# Fitting a nanobody to a charged helical surface

A surface built from helices poses a mixed chemical problem: a binder must cover small nonpolar patches while accommodating the acidic and basic side chains around them. The target here, adenylate dimethylallyltransferase from Pantoea agglomerans pv. gypsophilae, presented such a surface to a nanobody. All structures and binding outcomes below were computed, and none was measured.

Target sequence: MRGNVYLLWGATTTGKTAFSVSVAKERGWSVIALDRFQGYHEISTGSGAPTNNELEKTERIYITPQRGLADGIITAKDYNYWLKSRVLSLPEGKSDFIIEGGSVSLLKEMVSDEFWADFLWEIKIFRAPSKDVFIKRAKRRITDMLHPEDGRPSIMDEVSSFFMNHKTIHPLEDIDGYRTIIDYCRCKKIGFDKLKIMTTDQEKIIISGIAEEYYAHALWQEQETPCFPHSWSRRW

Starting nanobody: QLQLVESGGGLVQAGGSMRLSCAASGTFVILRMGWHRQAPGKQRELVAKIGLIIPDYDDSVKGRFTISRDNTKNTVYLQMNSLKVEDTAVYYCAAELVGDPPKTYWGQGTQVTVSS

Structure prediction before any mutation:
């Protein structure tokens, strides 16, 4: 056995990140993000990467190549390759970590790889609450992304900066949250260089749109969660 | 295995109105729904699309066409008012499913003919 892995699996707004910080503090383990987007600095806010305050000095690791978002988003195969390379660089029996996220493609890639059978697994699934509760929680999170209190760029700043730096928003068009903002701007003929001028009513529409996007993604995640291998059976 | 069933269409006089419907089969999670059209001798072009809340329209139809969506029926509607001869085309329903990557499915199309 190479070590112990604690999988924390579920949708956004389910409290899995806070739970991962709690376990990381208790066990002295790092948390590896099971997420394709959080590691790209250009979209740290809108991808939902936890803030330094939320991390409470625990270590969070992103499996992302040293390249910008405009050069492509890491594939599931590459993520699995680099994660294995990281694990293999550690002494055998010293590879203990939490893996926390909701990326279906990344999980499916790992489930299909016999390499991961050489670990002792714990699994906790964070189910989405009722739609009303989910949307309420999502709206609070999205409001913070629009108006962060800690000096980080807002999700609007991230769209605007990406456009100004690359003269395109194409890499953002299919990322949850950013999709809604881009669709809204196209609908209202708002230039991506002018995103900071929003009325309260425009902001409410964007928040509602992103919240519905998050809920749709959560439903899809539930439908597409793979069966875990028998070798991943919990061991006490 | 998503199937899109369009209804509506037909012949209408210029200045008239028509409503298209498209229902998606099954329990799929649908990110966007919309309508494209293809006039004789032309490329297929976007008419209107709607995400979970936010619609978007081609400039040529803005103010005349309204797209809406019934989430309980997985159905998209296109209300077409003040129709022009130039709106004559085959209208195709499209649905984009949540996914990684998202995948788009197309209907068979329905003819809309606007006579002068």
């Amino acid at each position: 056995m190479r070590g112990n892995v604690y999988l924390l699996w579920g949708a956004t707004t389910t409290g899995k990140t806070a739970f991962s910080v709690s376990v990381a503090k208790e066990r002295g383990w790092s948390v590896i993000a099971l997420d394709r987007f959080q590691g790209y600095h250009e979209i740290s806010t809108g991808s939902g990467a936890p803030t330094n305050n939320e991390l409470e000095k625990t270590e969070r690791i992103y499996i992302t190549p040293q390249r910008g978002l405009a050069d492509g988003i890491i594939t599931a195969k590459d993520y699995n390759y680099w994660l294995k390379s990281r694990v293999l660089s550690l002494p055998e029996g010293k590879s203990d970590f939490i893996i926390e996220g909701g990326s279906v493609s990344l999980l499916k890639e790992m489930v299909s790889d016999e390499f991961w059978a050489d670990f002792l697994w714990e699994i906790k699934i964070f189910r989405a609450p009722s739609k009303d509760v989910f949307i309420k929680r999502a709206k609070r999170r999205i409001t913070d992304m629009l108006h962060p209190e800690d000096g980080r760029p807002s999700i609007m700043d991230e769209v605007s900066s990406f456009f100004m730096n690359h003269k395109t928003i194409h890499p953002l068009e299919d990322i949850d949250g950013y999709r809604t903002i881009i669709d809204y701007c196209r609908c209202k003929k708002i230039g991506f260089d002018k995103l900071k001028i929003m009325t309260t009513d425009q902001e409410k529409i964007i928040i509602s749109g992103i919240a519905e996007e998050y809920y749709a993604h959560a439903l899809w995640q539930e439908q597409e969660t793979p069966c875990f291998p028998h070798s991943w059976s919990r061991r006490w | 295995q998503l199937q899109l069933v369009e209804s509506g269409g037909g012949l209408v006089q210029a200045g008239g109105s028509m409503r298209l419907s498209c229902a998606a089969s099954g329990t799929f999670v649908i990110l966007r729904m919309g309508w494209h059209r293809q006039a004789p001798g032309k490329q297929r072009e976007l008419v209107a699309k709607i995400g979970l809340i936010i619609p978007d329209y081609d400039d040529s139809v803005k103010g005349r066409f309204t797209i809406s969506r019934d989430n309980t029926k997985n159905t998209v509607y296109l209300q077409m008012n003040s129709l022009k001869v130039e709106d004559t085309a085959v209208y195709y329903c499209a649905a984009e499913l949540v996914g990684d990557p998202p995948k788009t499915y197309w209907g068979q199309g329905t003819q809309v003919t606007v006579s002068s």

Numbering is sequential along each chain and follows no antibody scheme. Each mutant was made from, and compared with, the template, meaning the best design up to that point.

## CDR1 and the charges beside it

The first mutant was L31E+R32K. Both original residues lay against target R179, and binder R32 also formed a salt bridge with target D183. Swapping in this pair gave a far weaker predicted binder.

The new E31 formed a salt bridge with target R179, and K32 kept the bridge to target D183. However, E31 also sat near target D176 and E213, and binder T27 lost its backbone hydrogen bond to target Q223. Repulsion from the surrounding acids may have outweighed the new ion pair, although the lysine could share the blame.

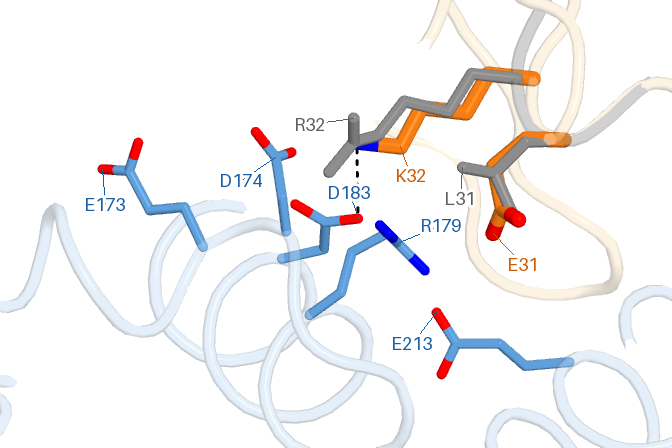
L31E+R32K is shown with target E173, D174, R179, D183 and E213, with old side chains gray, new ones orange and target residues blue. Throughout, dashed lines are the polar contacts of just the one model drawn; the description keeps to bonds found in a majority of the models.

L31W+L52Y put aromatic rings in place of two leucines, one resting on target R179 and the other, in CDR2, on target E212 and E213. With these edits in place, predicted binding was slightly weaker than for the template.

W31 reached target E213 as well as R179, while Y52 exchanged target E213 for A216. Binder I53 lost touch with target G209, so the rings may have gained surface at some cost to the neighboring fit.

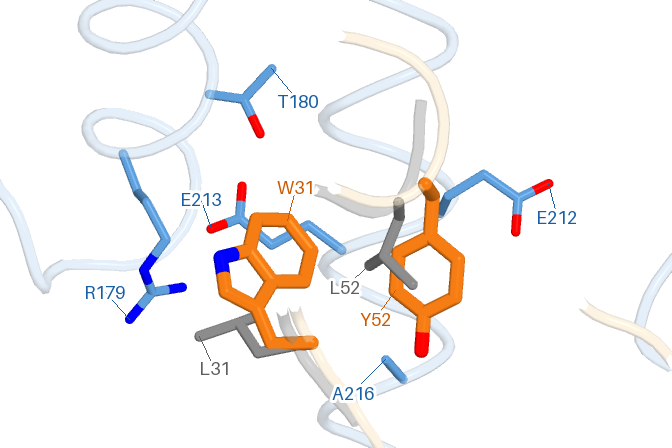
L31W+L52Y is shown with target R179, T180, E212, E213 and A216.

## CDR2 along the helix

I53V shortened a CDR2 side chain that covered target S208, G209 and E212. This small change was predicted to hurt binding.

Valine still met target G209 and E212 but no longer reached S208, and binder V29 lost contact with target L219. Serine and glycine leave a low spot on a helix, which the longer isoleucine probably filled better in this template.

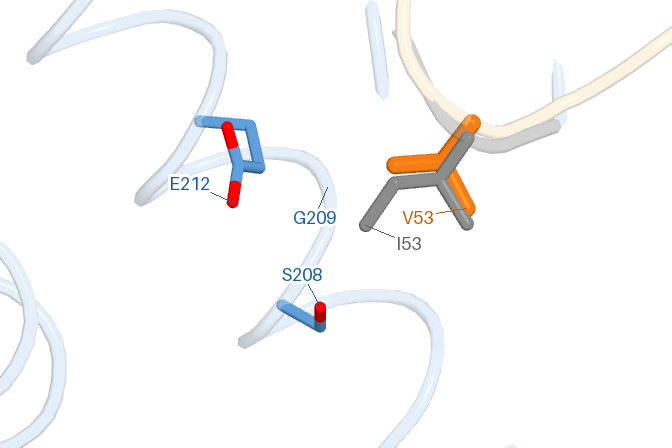
I53V is shown with target S208, G209 and E212.

I53Y+P55Y replaced the same isoleucine along with a CDR2 proline that only grazed target C187. Carrying both tyrosines, the nanobody was expected to attach less firmly.

Y53 merely brushed target I205, S208 and G209, and Y55 engaged target C187 no better than proline had. Binder L52 moved from target E212 and E213 to T180 and G209. The rings apparently disturbed the seating of the loop without packing closely themselves.

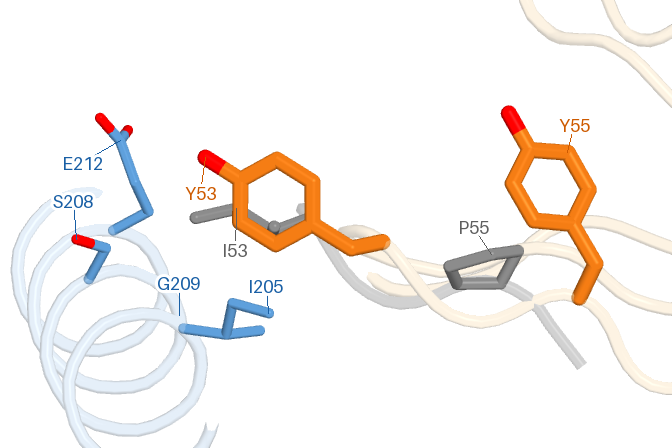
I53Y+P55Y is shown with target I205, S208, G209 and E212.

I53L+V98E combined an isomer of that isoleucine with an edit in CDR3, where V98 lay against target W220 and made a backbone hydrogen bond to it. After these edits, modelled affinity was about the same, and the starting design remained the template.

Leucine preserved the contacts of isoleucine. E98 kept its hold on target W220 and added a hydrogen bond to H217, but came near the target's acidic D176. Contacts from binder T27 and L31 also lapsed, so gains and losses may have cancelled.

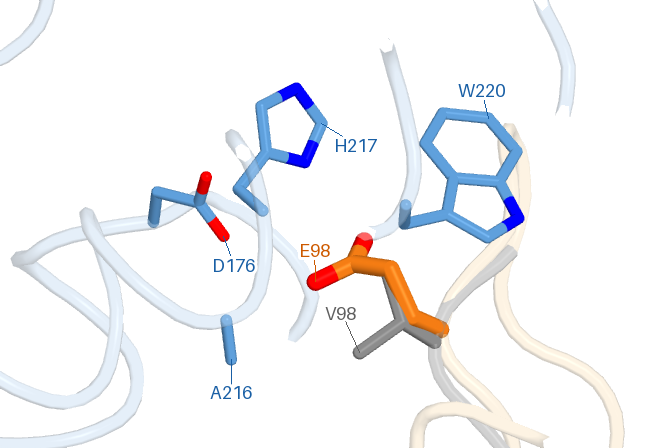
V98E is shown with target D176, A216, H217 and W220.

L52F+K103R changed the leucine on target E212 and E213, together with a CDR3 lysine that had no steady target contact. With this pair swapped in, the nanobody ended up a stronger predicted binder and became the template.

F52 retained both glutamate contacts and extended to target A216, while R103 still had no lasting partner. A phenyl ring can cover an alanine methyl group and the hydrocarbon stems of glutamates. That offered a plausible explanation, but the pairing left the credit unassigned.

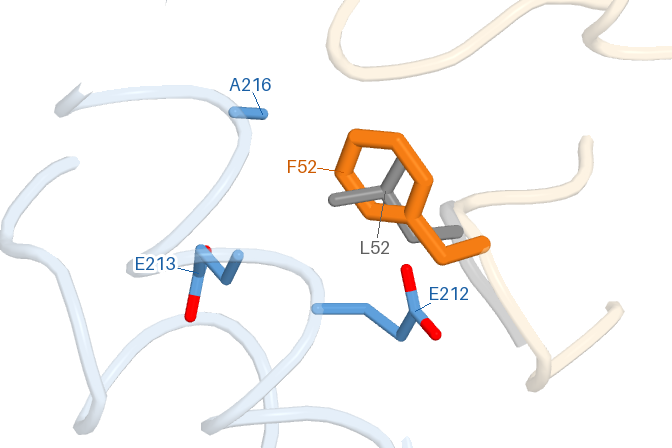
L52F is shown with target E212, E213 and A216.

## CDR3 and the patch around target W220

P102R replaced a CDR3 proline that rested on target D174. With arginine in place, computed binding was slightly stronger, and the edit was carried forward.

R102 only skimmed target D174, while binder I54 and D100 lost their packing against target D183 and R36, respectively. Binder E96, however, was no longer close to the like charge of target D174. A better charge balance may have helped, though the contacts gave no clear explanation.

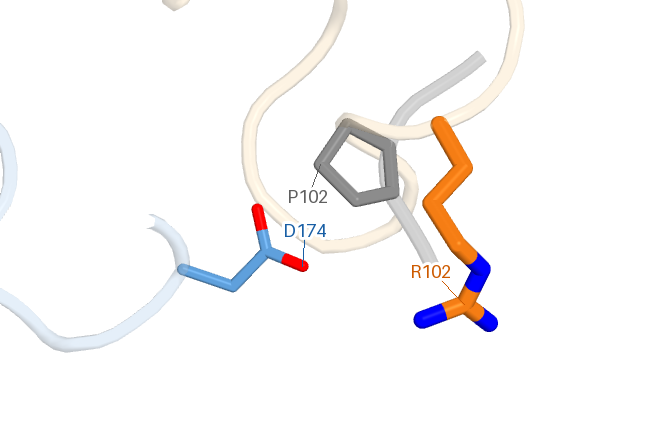
P102R is shown with target D174, the old binder laid onto the new pose.

Next came V29L+G99S. In CDR1, V29 occupied a nonpolar patch formed by target A216, L219 and W220, while G99 in CDR3 lightly touched that tryptophan. The pair hurt predicted binding badly.

The binding pose shifted. L29 met target H217 instead of L219, S99 had no steady contact, binder T27 rearranged its hydrogen bonds, and binder F52 left target E212. Leucine's different branching or the loss of glycine's backbone freedom could each have caused the displacement.

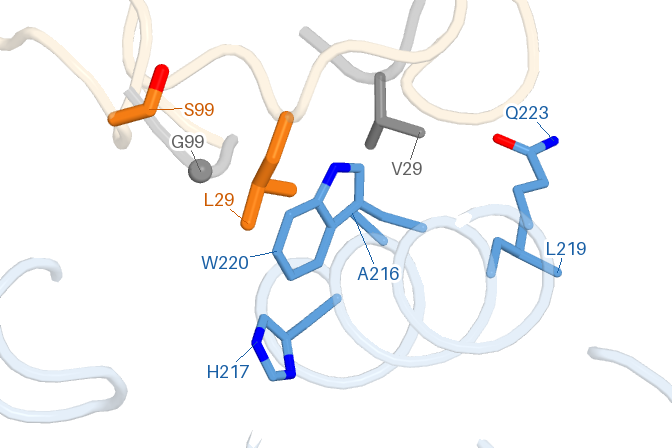
V29L+G99S is shown with target A216, H217, L219, W220 and Q223.

E96Q neutralized a CDR3 glutamate that had no stable target contact in this template. Carrying it, the nanobody was predicted to attach about as firmly, and the edit was not kept.

Q96 likewise found no partner. Binder R102 gained a hydrogen bond to target H170 and a salt bridge to E173 without evident benefit, perhaps because such polar contacts must compete with water.

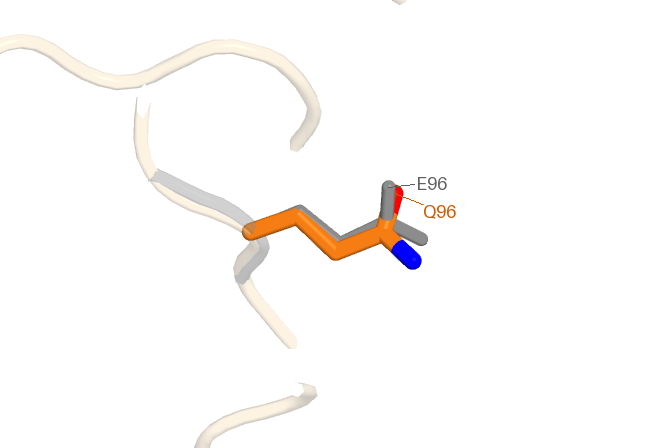
E96Q is shown with no target residue close enough to be drawn.

## CDR2 in combination with the other loops

F52Y+R103K added a hydroxyl to the ring covering target E212, E213 and A216, and returned the unpartnered arginine to lysine. After these edits, predicted affinity was lower.

Y52 touched the same residues, but binder V29 lost target L219, binder I53 lost target G209, and framework D59 lost its salt bridge to target K189. Accommodating the hydroxyl may have strained the wider fit, although a contribution from position 103 could not be excluded.

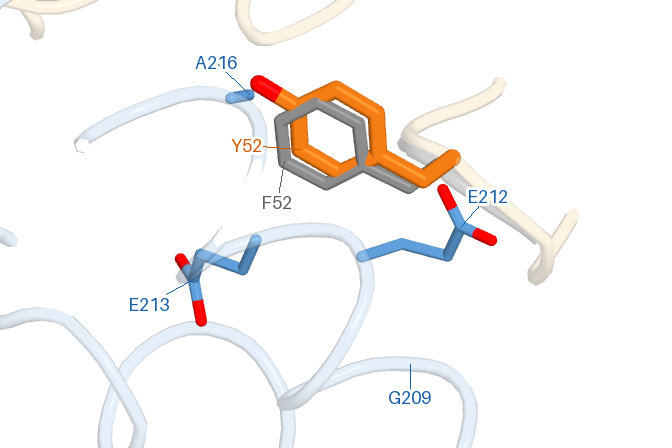
F52Y is shown with target G209, E212, E213 and A216.

F52L+I53V trimmed that same phenylalanine and the adjacent isoleucine, which in this template touched target I205, S208 and G209. Swapping in the smaller pair left predicted binding much like the template's, and neither edit was retained.

Here L52 reached target A216 as well as both glutamates, V53 touched target G209 and E212, and binder I54 gained target I205. Binder R102 also formed hydrogen bonds to target H170. These contacts may have compensated for the valine, which had been harmful earlier. The result also cautioned against crediting the L52F+K103R gain to the ring alone.

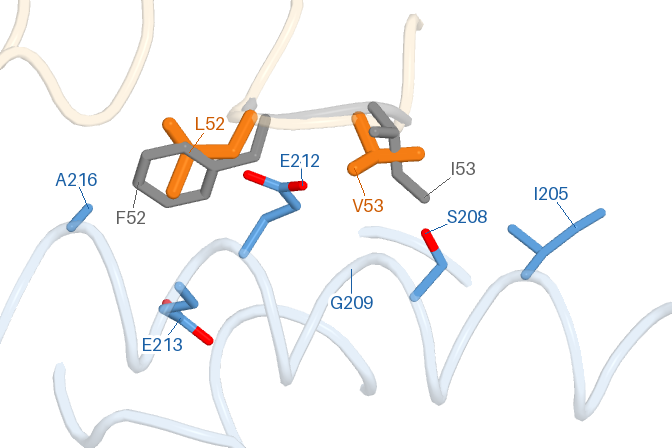
F52L+I53V is shown with target I205, S208, G209, E212, E213 and A216.

D56Y+R102P altered two lightly engaged residues, the CDR2 aspartate near target C187 and the CDR3 arginine near target D174. With both edits in place, computed binding was about the same, so the template stood.

Y56 lay against target R186, P102 settled back on target D174, and binder D100 regained its salt bridge to target R36. Since arginine had slightly outperformed proline, a small benefit from the tyrosine may have offset the reversal.

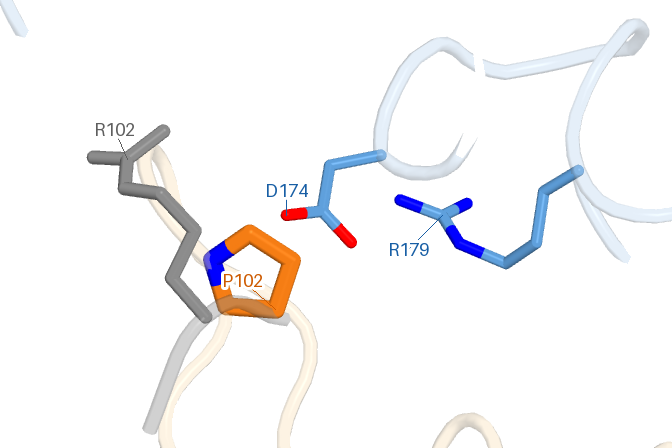
R102P is shown with target D174 and R179, the old binder laid onto the new pose.

V29I+D56Y paired the same aspartate replacement with enlargement of the valine on target A216, L219 and W220. The combination helped predicted binding slightly and became the template.

I29 kept the whole patch, while Y56 only brushed target R186 and C187. Binder I54 gained contact with target D183, and binder R102 closed on target D174. Isoleucine adds nonpolar surface while keeping valine's branching near the backbone, which may have suited the patch, but neither edit was tested alone.

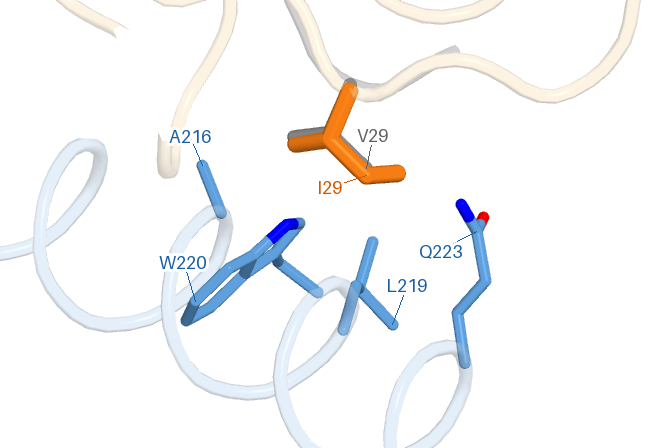
V29I is shown with target A216, L219, W220 and Q223.

I29V+I54W restored valine on that patch and enlarged the CDR2 isoleucine lying against target D183, Y184 and C187. Carrying these edits, the nanobody was expected to hold the target less firmly.

V29 kept the same partners. W54 retained target Y184 but traded D183 and C187 for K188 and I205. Binder I53 moved from target S208 and G209 to T180 and D183, and the bridge from binder D59 to target K189 broke. The bulky indole probably displaced CDR2, though the return to valine may also have cost a little.

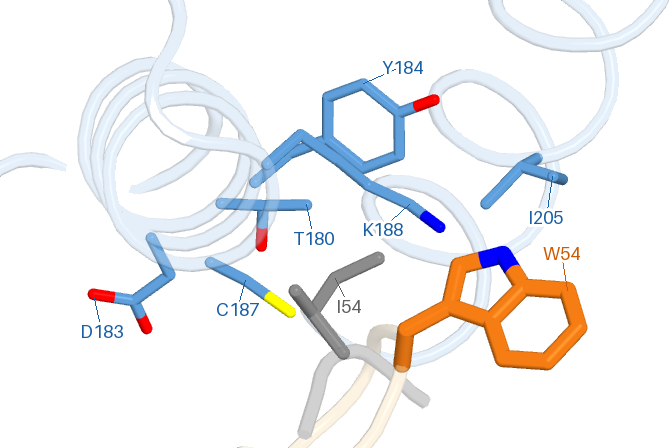
I54W is shown with target T180, D183, Y184, C187, K188 and I205.

## The interface as a whole

The best design was V29I+L52F+D56Y+P102R+K103R. It was predicted to bind far better than the starting nanobody, and its interface was modelled with confidence.

Final nanobody: QLQLVESGGGLVQAGGSMRLSCAASGTFIILRMGWHRQAPGKQRELVAKIGFIIPYYDDSVKGRFTISRDNTKNTVYLQMNSLKVEDTAVYYCAAELVGDPRRTYWGQGTQVTVSS

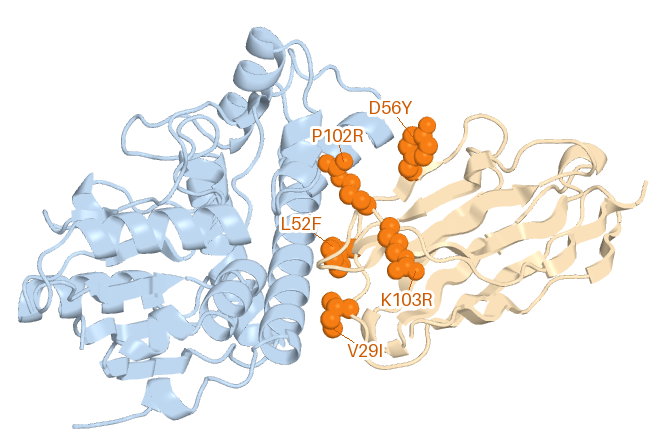
The final complex is shown with the target pale blue, the binder pale orange and the side chains that differ from the start as orange spheres.

The predictions favored closely fitted nonpolar side chains along the target's helices. Binder position 29 suited isoleucine or valine on target A216, L219 and W220, with binder V98 alongside on target H217 and W220. Binder position 52 accepted phenylalanine or leucine over target E212, E213 and A216. Medium aliphatic residues served at binder position 53, over target S208 and G209, and at 54, against target D183, Y184 and C187.

Around this core, the favored design kept binder L31 against target R179 and paired opposite charges: binder R32 with target D183, binder D59 with target K189 and, in the final model, binder R102 with target D174. The predictions disfavored mutants with an acid at binder position 31, tyrosine at 52, large rings at 53 to 55, or leucine at 29 together with serine at 99, though each of these warnings came from paired edits. Added bulk or a new salt bridge tended not to pay when neighboring contacts were lost.